The target is a DUF411 domain-containing protein from Gammaproteobacteria.

Target sequence: MKIVKSFLAAGLLAINAGVSAEEAAEITVYRSPTCSCCEKWLAHLQQDKFTVKDIVIGDIQAIKAKYGVTAELASCHTAIINGYVIEGHVPAGDIRTLLKSKPKVVGIAVPGMPAGTPGMEMGTKKEAYDVVSFDAQHRVQVFNSYQGSQ

Starting binder: QVRPREVSRDEALRLLRDAGLPLDPEDYPALMEPAEVTEEGDDVYIKAAFRRRDGTPVFIFGNLRTRDLSLSQ

The predicted pose of the binder on its target:
Amino acid sequence: MKIVKSFLAAGLLAINAGVSAEEAAEITVYRSPTCSCCEKWLAHLQQDKFTVKDIVIGDIQAIKAKYGVTAELASCHTAIINGYVIEGHVPAGDIRTLLKSKPKVVGIAVPGMPAGTPGMEMGTKKEAYDVVSFDAQHRVQVFNSYQGSQ
Amino acid sequence: QVRPREVSRDEALRLLRDAGLPLDPEDYPALMEPAEVTEEGDDVYIKAAFRRRDGTPVFIFGNLRTRDLSLSQ
Repeated sequence: MKIVKSFLAAGLLAINAGVSAEEAAEITVYRSPTCSCCEKWLAHLQQDKFTVKDIVIGDIQAIKAKYGVTAELASCHTAIINGYVIEGHVPAGDIRTLLKSKPKVVGIAVPGMPAGTPGMEMGTKKEAYDVVSFDAQHRVQVFNSYQGSQ
Repeated sequence: QVRPREVSRDEALRLLRDAGLPLDPEDYPALMEPAEVTEEGDDVYIKAAFRRRDGTPVFIFGNLRTRDLSLSQ
């Protein structure tokens, strides 16, 4: 008398394809509660398919000091993605370029609040501005340049 | 080309107060750069970067007509 015991071990985990870091990358954004232009920048990133972790805090200056953002580079918010610092209203395309090229820098920044950067729309006015890279020795180089409008 | 007009620290503080963001002048003794006001149609945009007494930068941007003002520190 043969007793056949069916062992259906359906325990094989399907190996799902890994998530593309560039398309699913999470960016952590530190901002003060009163920064509405920061909120508009977050929306710009979400439209470009970034996953945004929005951290509203009272002491943004402590975050800037922690990540090596000097006063000369400082802007409204500080963000971190894949170990890079993103300071200010950096266009999403430049963040994508940074993540692809992986230069040996601390991060990139748009210092101050140039009109027409993402989240800083002032009607039709657009100022010329640079996205700059900075390193651990506080050396600054142009990463990308934008012309103003006329 | 539309040119913004530069405004003094005291005028910037007055404009912000009148738009609903009163800042104590003693806490905001200096501008880091000239403050700018840009008029386009009925809209009146302000951009200012103050240095607080403790050296902390404070960034202000917005529309004085709509009172949509952003303050970051």

All structures and effects on binding described here are a prediction model's presumably reasonable guesses, and none has been measured.

What does Y45M/F61R do to the starting design? The binder's Tyr45 lies against the target's Met122 and Gly123, hydrogen bonding to the Gly123 backbone, while its Phe61 touches Cys37, Met120 and Met122. The mutant ranks far lower. The model cannot place it reliably, perhaps because two rings leave a methionine-rich surface and a charge arrives, but neither mutation can be singled out.

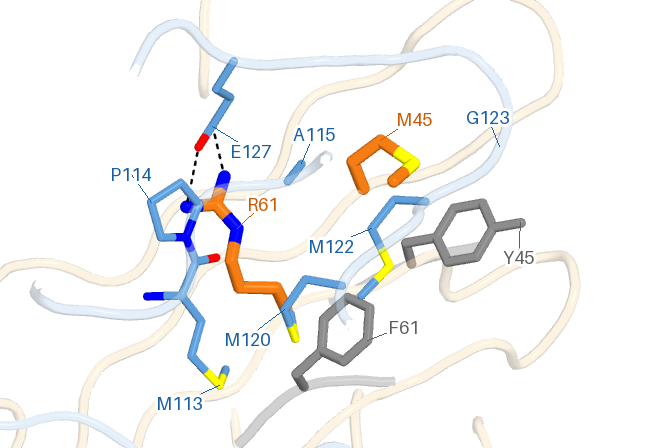
Y45M/F61R near the target's Met113, Met120, Met122 and Gly123, with old side chains gray, new ones orange and target residues blue. Only one of the repeated predictions is pictured each time, with dashes for its possible hydrogen bonds; the discussion ignores those that don't recur across predictions.

How does L71R fare? Leu71, on the binder's last strand, hydrogen bonds through its backbone to the target's Thr34. The modelled interface improves greatly, and this mutant becomes the incumbent, the design that later mutations build on. Arg71 keeps those bonds, rests against Thr34 and adds backbone bonds to the target's Ser32 and Cys35. The binder's Ser72 also bonds to Ser32, giving up its bond to Cys76. Arginine probably helps the strand settle along this polar loop.

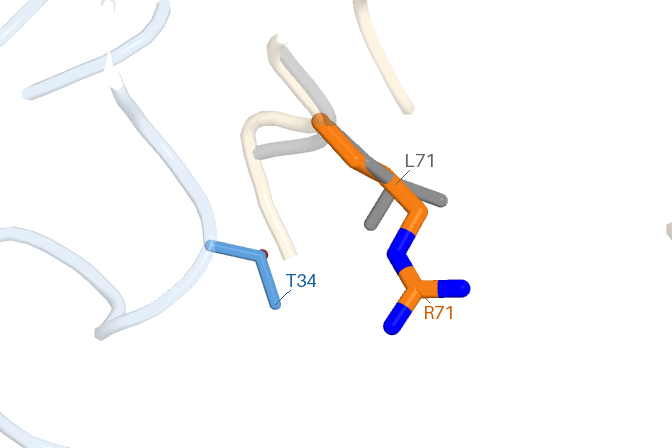
L71R beside the target's Thr34.

What about E33Q? Glu33 sits in a binder loop and has no lasting contact with the target. The ranking is essentially unchanged, so the incumbent stays. Gln33 is equally detached, which suggests that the charge here matters little.

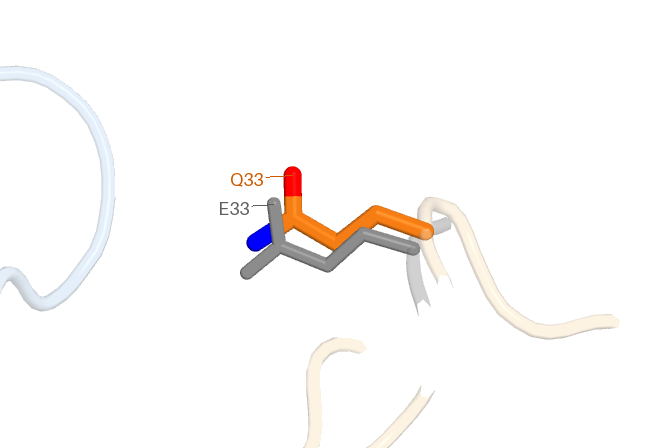
E33Q, with no target residue near enough to be drawn.

What happens with K47Y? Lys47, on the binder's third strand, lies against the target's Met113 and Met122 and forms a salt bridge with Glu127. The modelled interface deteriorates sharply. Tyr47 touches Met113 and bonds to its backbone, but loses Met122 and the salt bridge. A rigid, neutral ring seems a poor substitute for a flexible chain with a positive tip.

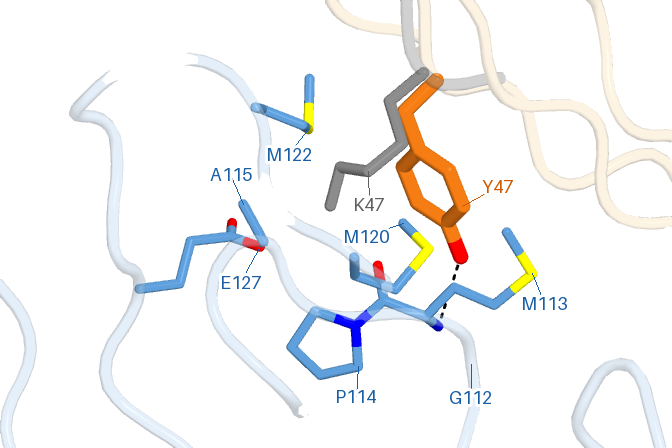
K47Y among the target's Met113, Met120, Met122 and Glu127.

How does K47I/S70F compare? It replaces the same lysine along with the binder's Ser70, which nestles against the target's Ser36 and Cys37 and hydrogen bonds to their backbone. This mutant ranks far below the incumbent. No dependable binding arrangement emerges. Neither new side chain can make the old polar bonds, and phenylalanine may crowd the site, though their separate effects are unknown.

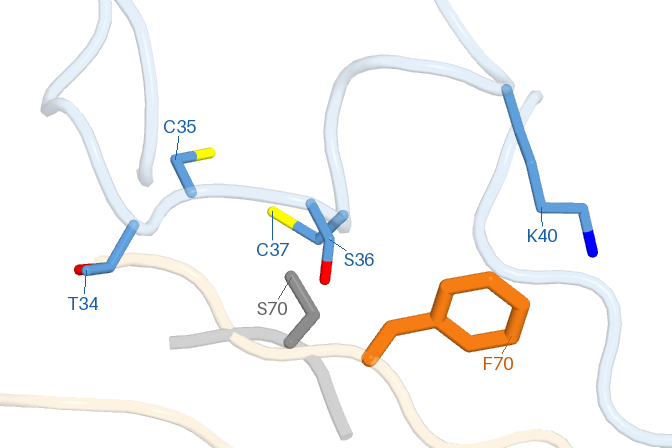
S70F near the target's Thr34, Cys35, Ser36 and Cys37.

Does I60T make a difference? Ile60, on the binder's fourth strand, only grazes the target's Met113. The mutant ranks lower. Thr60 is just as marginal, so its own contacts do not explain the result. Isoleucine may support the binder's fold, which would fit the loss of contacts elsewhere, such as the binder's Arg71 against the target's Thr34.

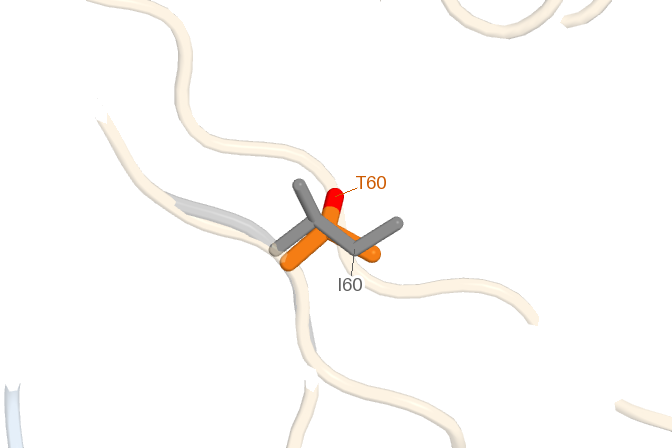
I60T, with no target residue within drawing range.

Where does P4S/K47R lead? The binder's Pro4 leans on the target's Lys125, and Lys47 spans Met113, Met122 and Glu127. The modelled interface improves, and both mutations pass into the new incumbent. Ser4 hydrogen bonds to Lys125, while Arg47 keeps the lysine's contacts and adds a bond to the Met113 backbone. Arginine can share hydrogen bonds among several partners while staying positive, but either mutation could account for the gain.

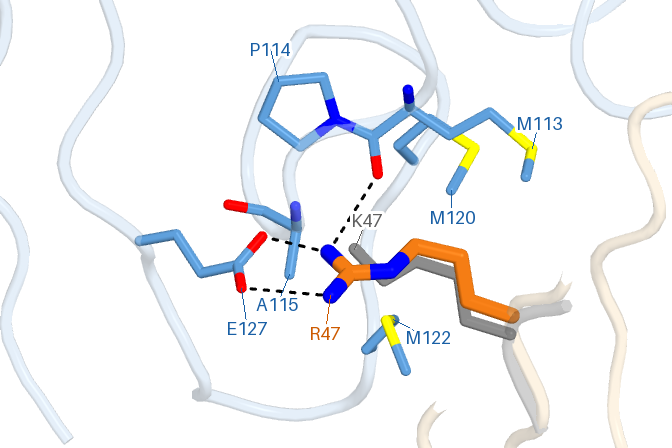
K47R with the target's Met113, Met122 and Glu127.

What follows from R71E? The binder's Arg71 bonds through its backbone to the target's Ser32, Thr34 and Cys35. The modelled interface deteriorates. Glu71 holds on to Thr34 and Cys35, but it and the binder's Ser72 both let go of Ser32, which Gln73 picks up instead. The side chain apparently influences how the strand sits, even though the backbone makes the bonds.

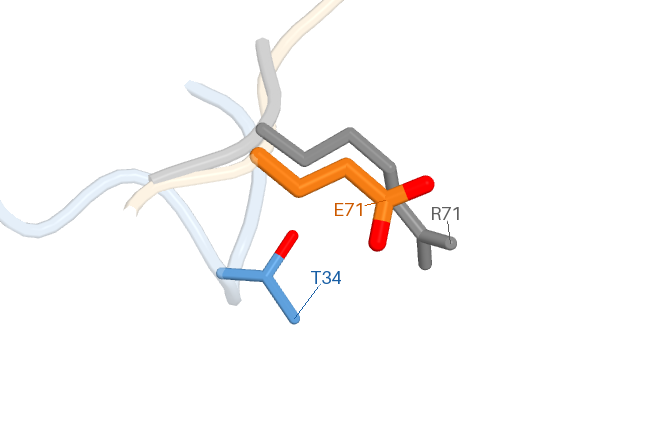
R71E next to the target's Thr34.

And S70K? The binder's Ser70 sits against the target's Ser36 and Cys37, bonded to their backbone. The mutant ranks much lower. Lys70 still touches both residues but makes neither bond, and the binder's Arg47 stops resting on the target's Met113. A short hydroxyl side chain probably fits the start of this target helix in a way that a long one cannot.

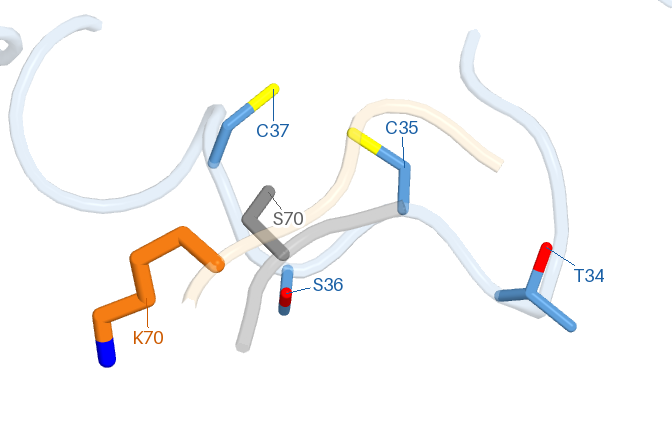
S70K beside the target's Cys35, Ser36 and Cys37.

What is the effect of E36M/R47L? Glu36, on the binder's second strand, forms a salt bridge with the target's Lys125 while lying near the like-charged Glu127. Arg47 pairs with Glu127 and touches Met113 and Met122. The result ranks below the incumbent. Met36 finds no stable partner, and Leu47 keeps only the nonpolar methionine contacts. Losing the salt bridges is a plausible cause, though the cost cannot be divided between the mutations.

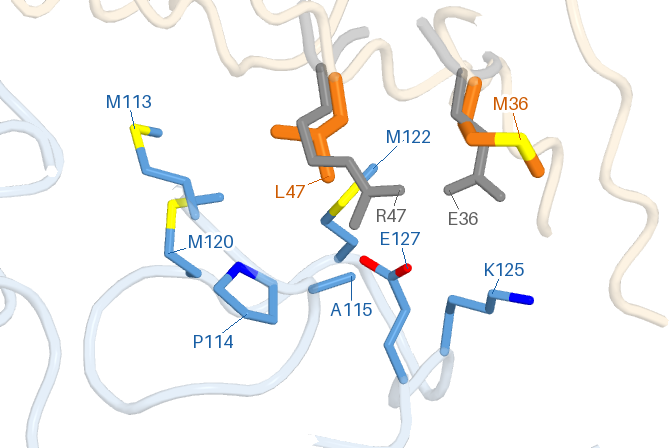
E36M/R47L near the target's Met113, Met122, Lys125 and Glu127.

What does E36Y do on its own? It replaces the binder glutamate that pairs with the target's Lys125 and sits close to Glu127. The modelled interface deteriorates. Tyr36 merely brushes Met122 and Glu127, and the binder's bonds from Arg71 and Ser72 to the target's Ser32 disappear. The salt bridge seems to be worth more than relief from the neighbouring negative charge.

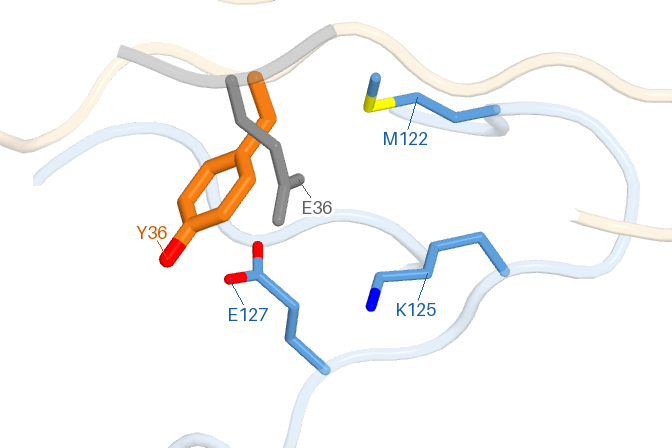
E36Y facing the target's Met122, Lys125 and Glu127.

How does V2Y turn out? Val2, near the binder's N-terminus, hardly reaches the target's Thr124 and Lys125. The mutant ranks higher and takes over as the incumbent. Tyr2 lies against Lys125 and the target's terminal Gln150. The larger ring likely spans a gap that valine leaves open, and an aromatic face suits the long side chain of lysine.

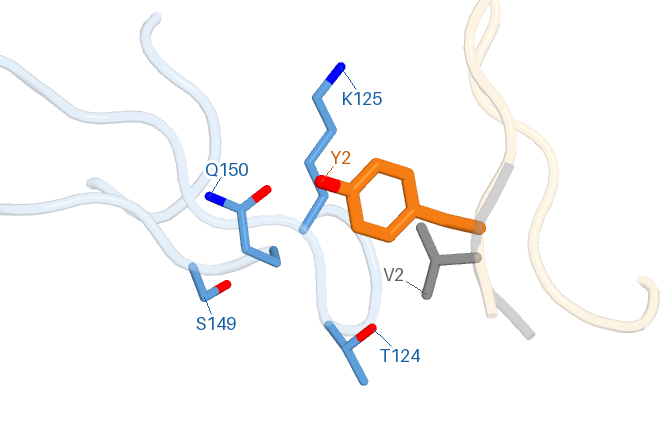
V2Y near the target's Thr124, Lys125, Ser149 and Gln150.

What comes of S72D? Ser72, in the binder's tail, touches the target's Cys76 and bonds through its backbone to Ser32. The modelled interface deteriorates. Asp72 keeps Cys76 but loses Ser32, and the binder's Gln73 loses its bond to the target's Gly58 backbone. A charged group with no evident partner may shift the tail.

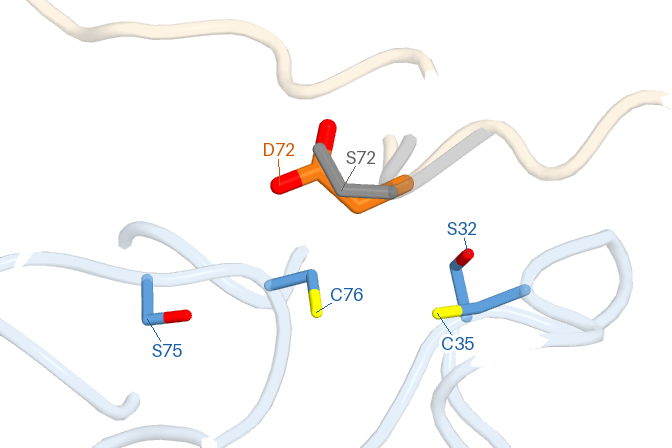
S72D among the target's Ser32, Cys35, Ser75 and Cys76.

What if the mutation is E40K? Glu40, on the binder's second strand, rests on the target's Thr124 and hydrogen bonds to both its side chain and its backbone. This one ranks far lower. Lys40 scarcely meets Thr124, and the binder's Tyr45 comes away from the target's Gly123. Lysine cannot accept hydrogen bonds as glutamate does, so the hold on this loop probably loosens.

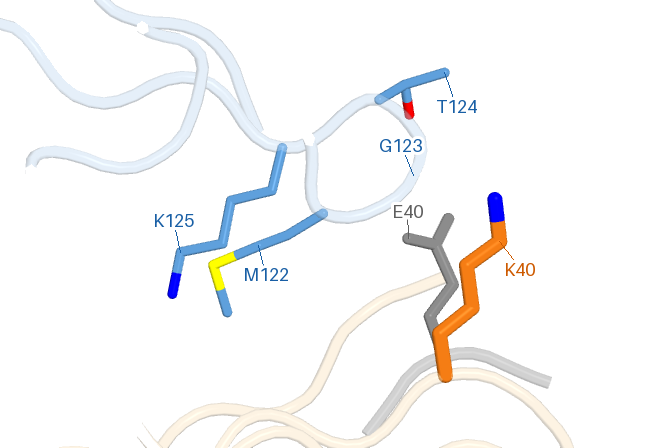
E40K beside the target's Gly123, Thr124 and Lys125.

How do the paired mutations E36H/F61Y perform? The binder's Glu36 pairs with the target's Lys125, and its Phe61 lies on Met120 and Met122. The modelled interface is about level with the incumbent's, and neither mutation is kept. His36 makes only glancing contact with Lys125 and Glu127. Tyr61 keeps both methionines, reaches Cys37, Met113 and Glu121, and bonds to the Glu121 backbone. Its gains may offset the lost salt bridge, but it is not tested alone.

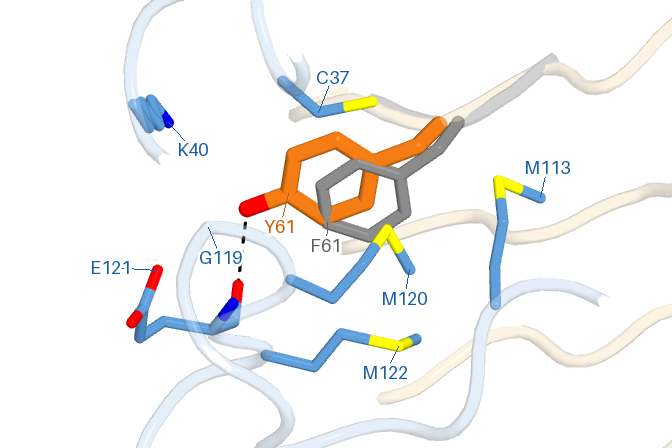
F61Y near the target's Cys37, Met113, Met120, Glu121 and Met122.

What does R71P bring? The backbone of the binder's Arg71 bonds to the target's Ser32, Thr34 and Cys35. The modelled interface deteriorates severely. Pro71 only skims these residues, with none of the bonds left. Proline lacks a backbone NH and restricts the chain's shape, which likely breaks the pairing that leucine, arginine and glutamate all allow.

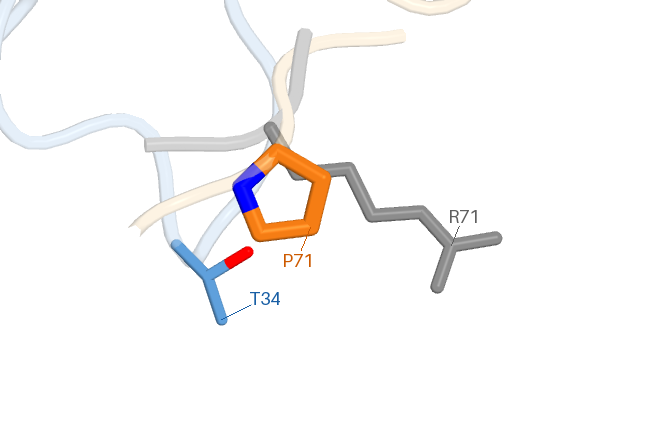
R71P by the target's Thr34.

Where does R47M rank? The binder's Arg47 touches the target's Met113, bonds to its backbone and pairs with Glu127, despite the positive Lys125 nearby. The mutant falls far lower in the ranking. The binder docks differently, with Met47 against the target's Cys76. Methionine is long and flexible but uncharged, so the polar tip of arginine probably helps fix the binder's orientation.

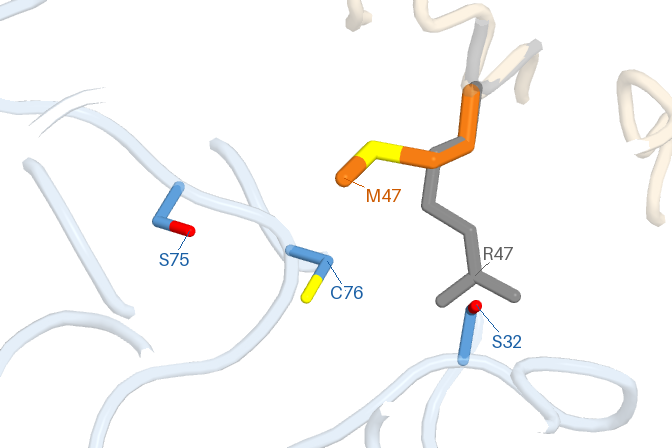
R47M near the target's Ser32, Ser75 and Cys76, with the incumbent overlaid on the mutant's pose.

Which design comes out on top? It carries V2Y/P4S/K47R/L71R, ranks far higher than the start and has a confidently predicted interface.

Final binder: QYRSREVSRDEALRLLRDAGLPLDPEDYPALMEPAEVTEEGDDVYIRAAFRRRDGTPVFIFGNLRTRDLSRSQ

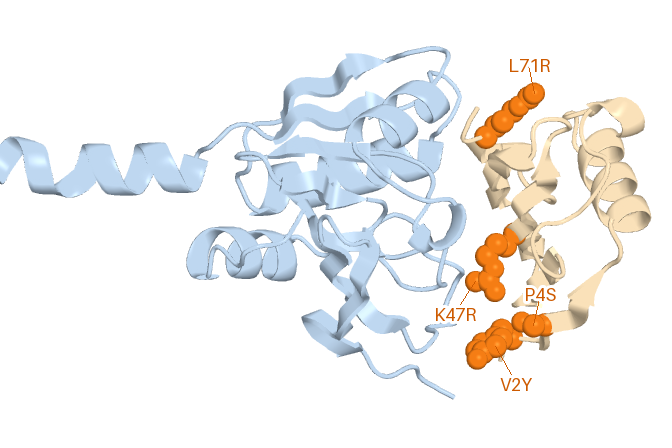
The final complex, with the target pale blue, the binder pale orange and side chains that differ from the start as orange spheres.

What does this target want from a binder? The predictions favor a long, positive side chain at binder position 47, lying along the target's Met113 and reaching Glu127. Every mutant with a neutral residue there ranks lower. Around the target's Thr124 and Lys125, they favor a hydrogen bond acceptor at binder position 40, an acid at 36 and a tyrosine at 2. Serine at 4 fits too, although its own contribution is unknown.

Along the target's stretch from Ser32 to Cys37, the predictions favor a strand free to make backbone hydrogen bonds, with arginine at binder position 71 between small serines at 70 and 72. The binder's aromatic Tyr45, Phe59 and Phe61 cover the target's Met113, Met120 and Met122, though none is changed in isolation, and tyrosine at 61 remains plausible.

The changes to avoid, by these predictions, are removing the charge at binder position 47, reversing it at 40, lysine at 70 and proline at 71. Acids at 71 or 72, tyrosine at 36 and threonine at 60 also lower the ranking, the last despite having almost no contact with the target.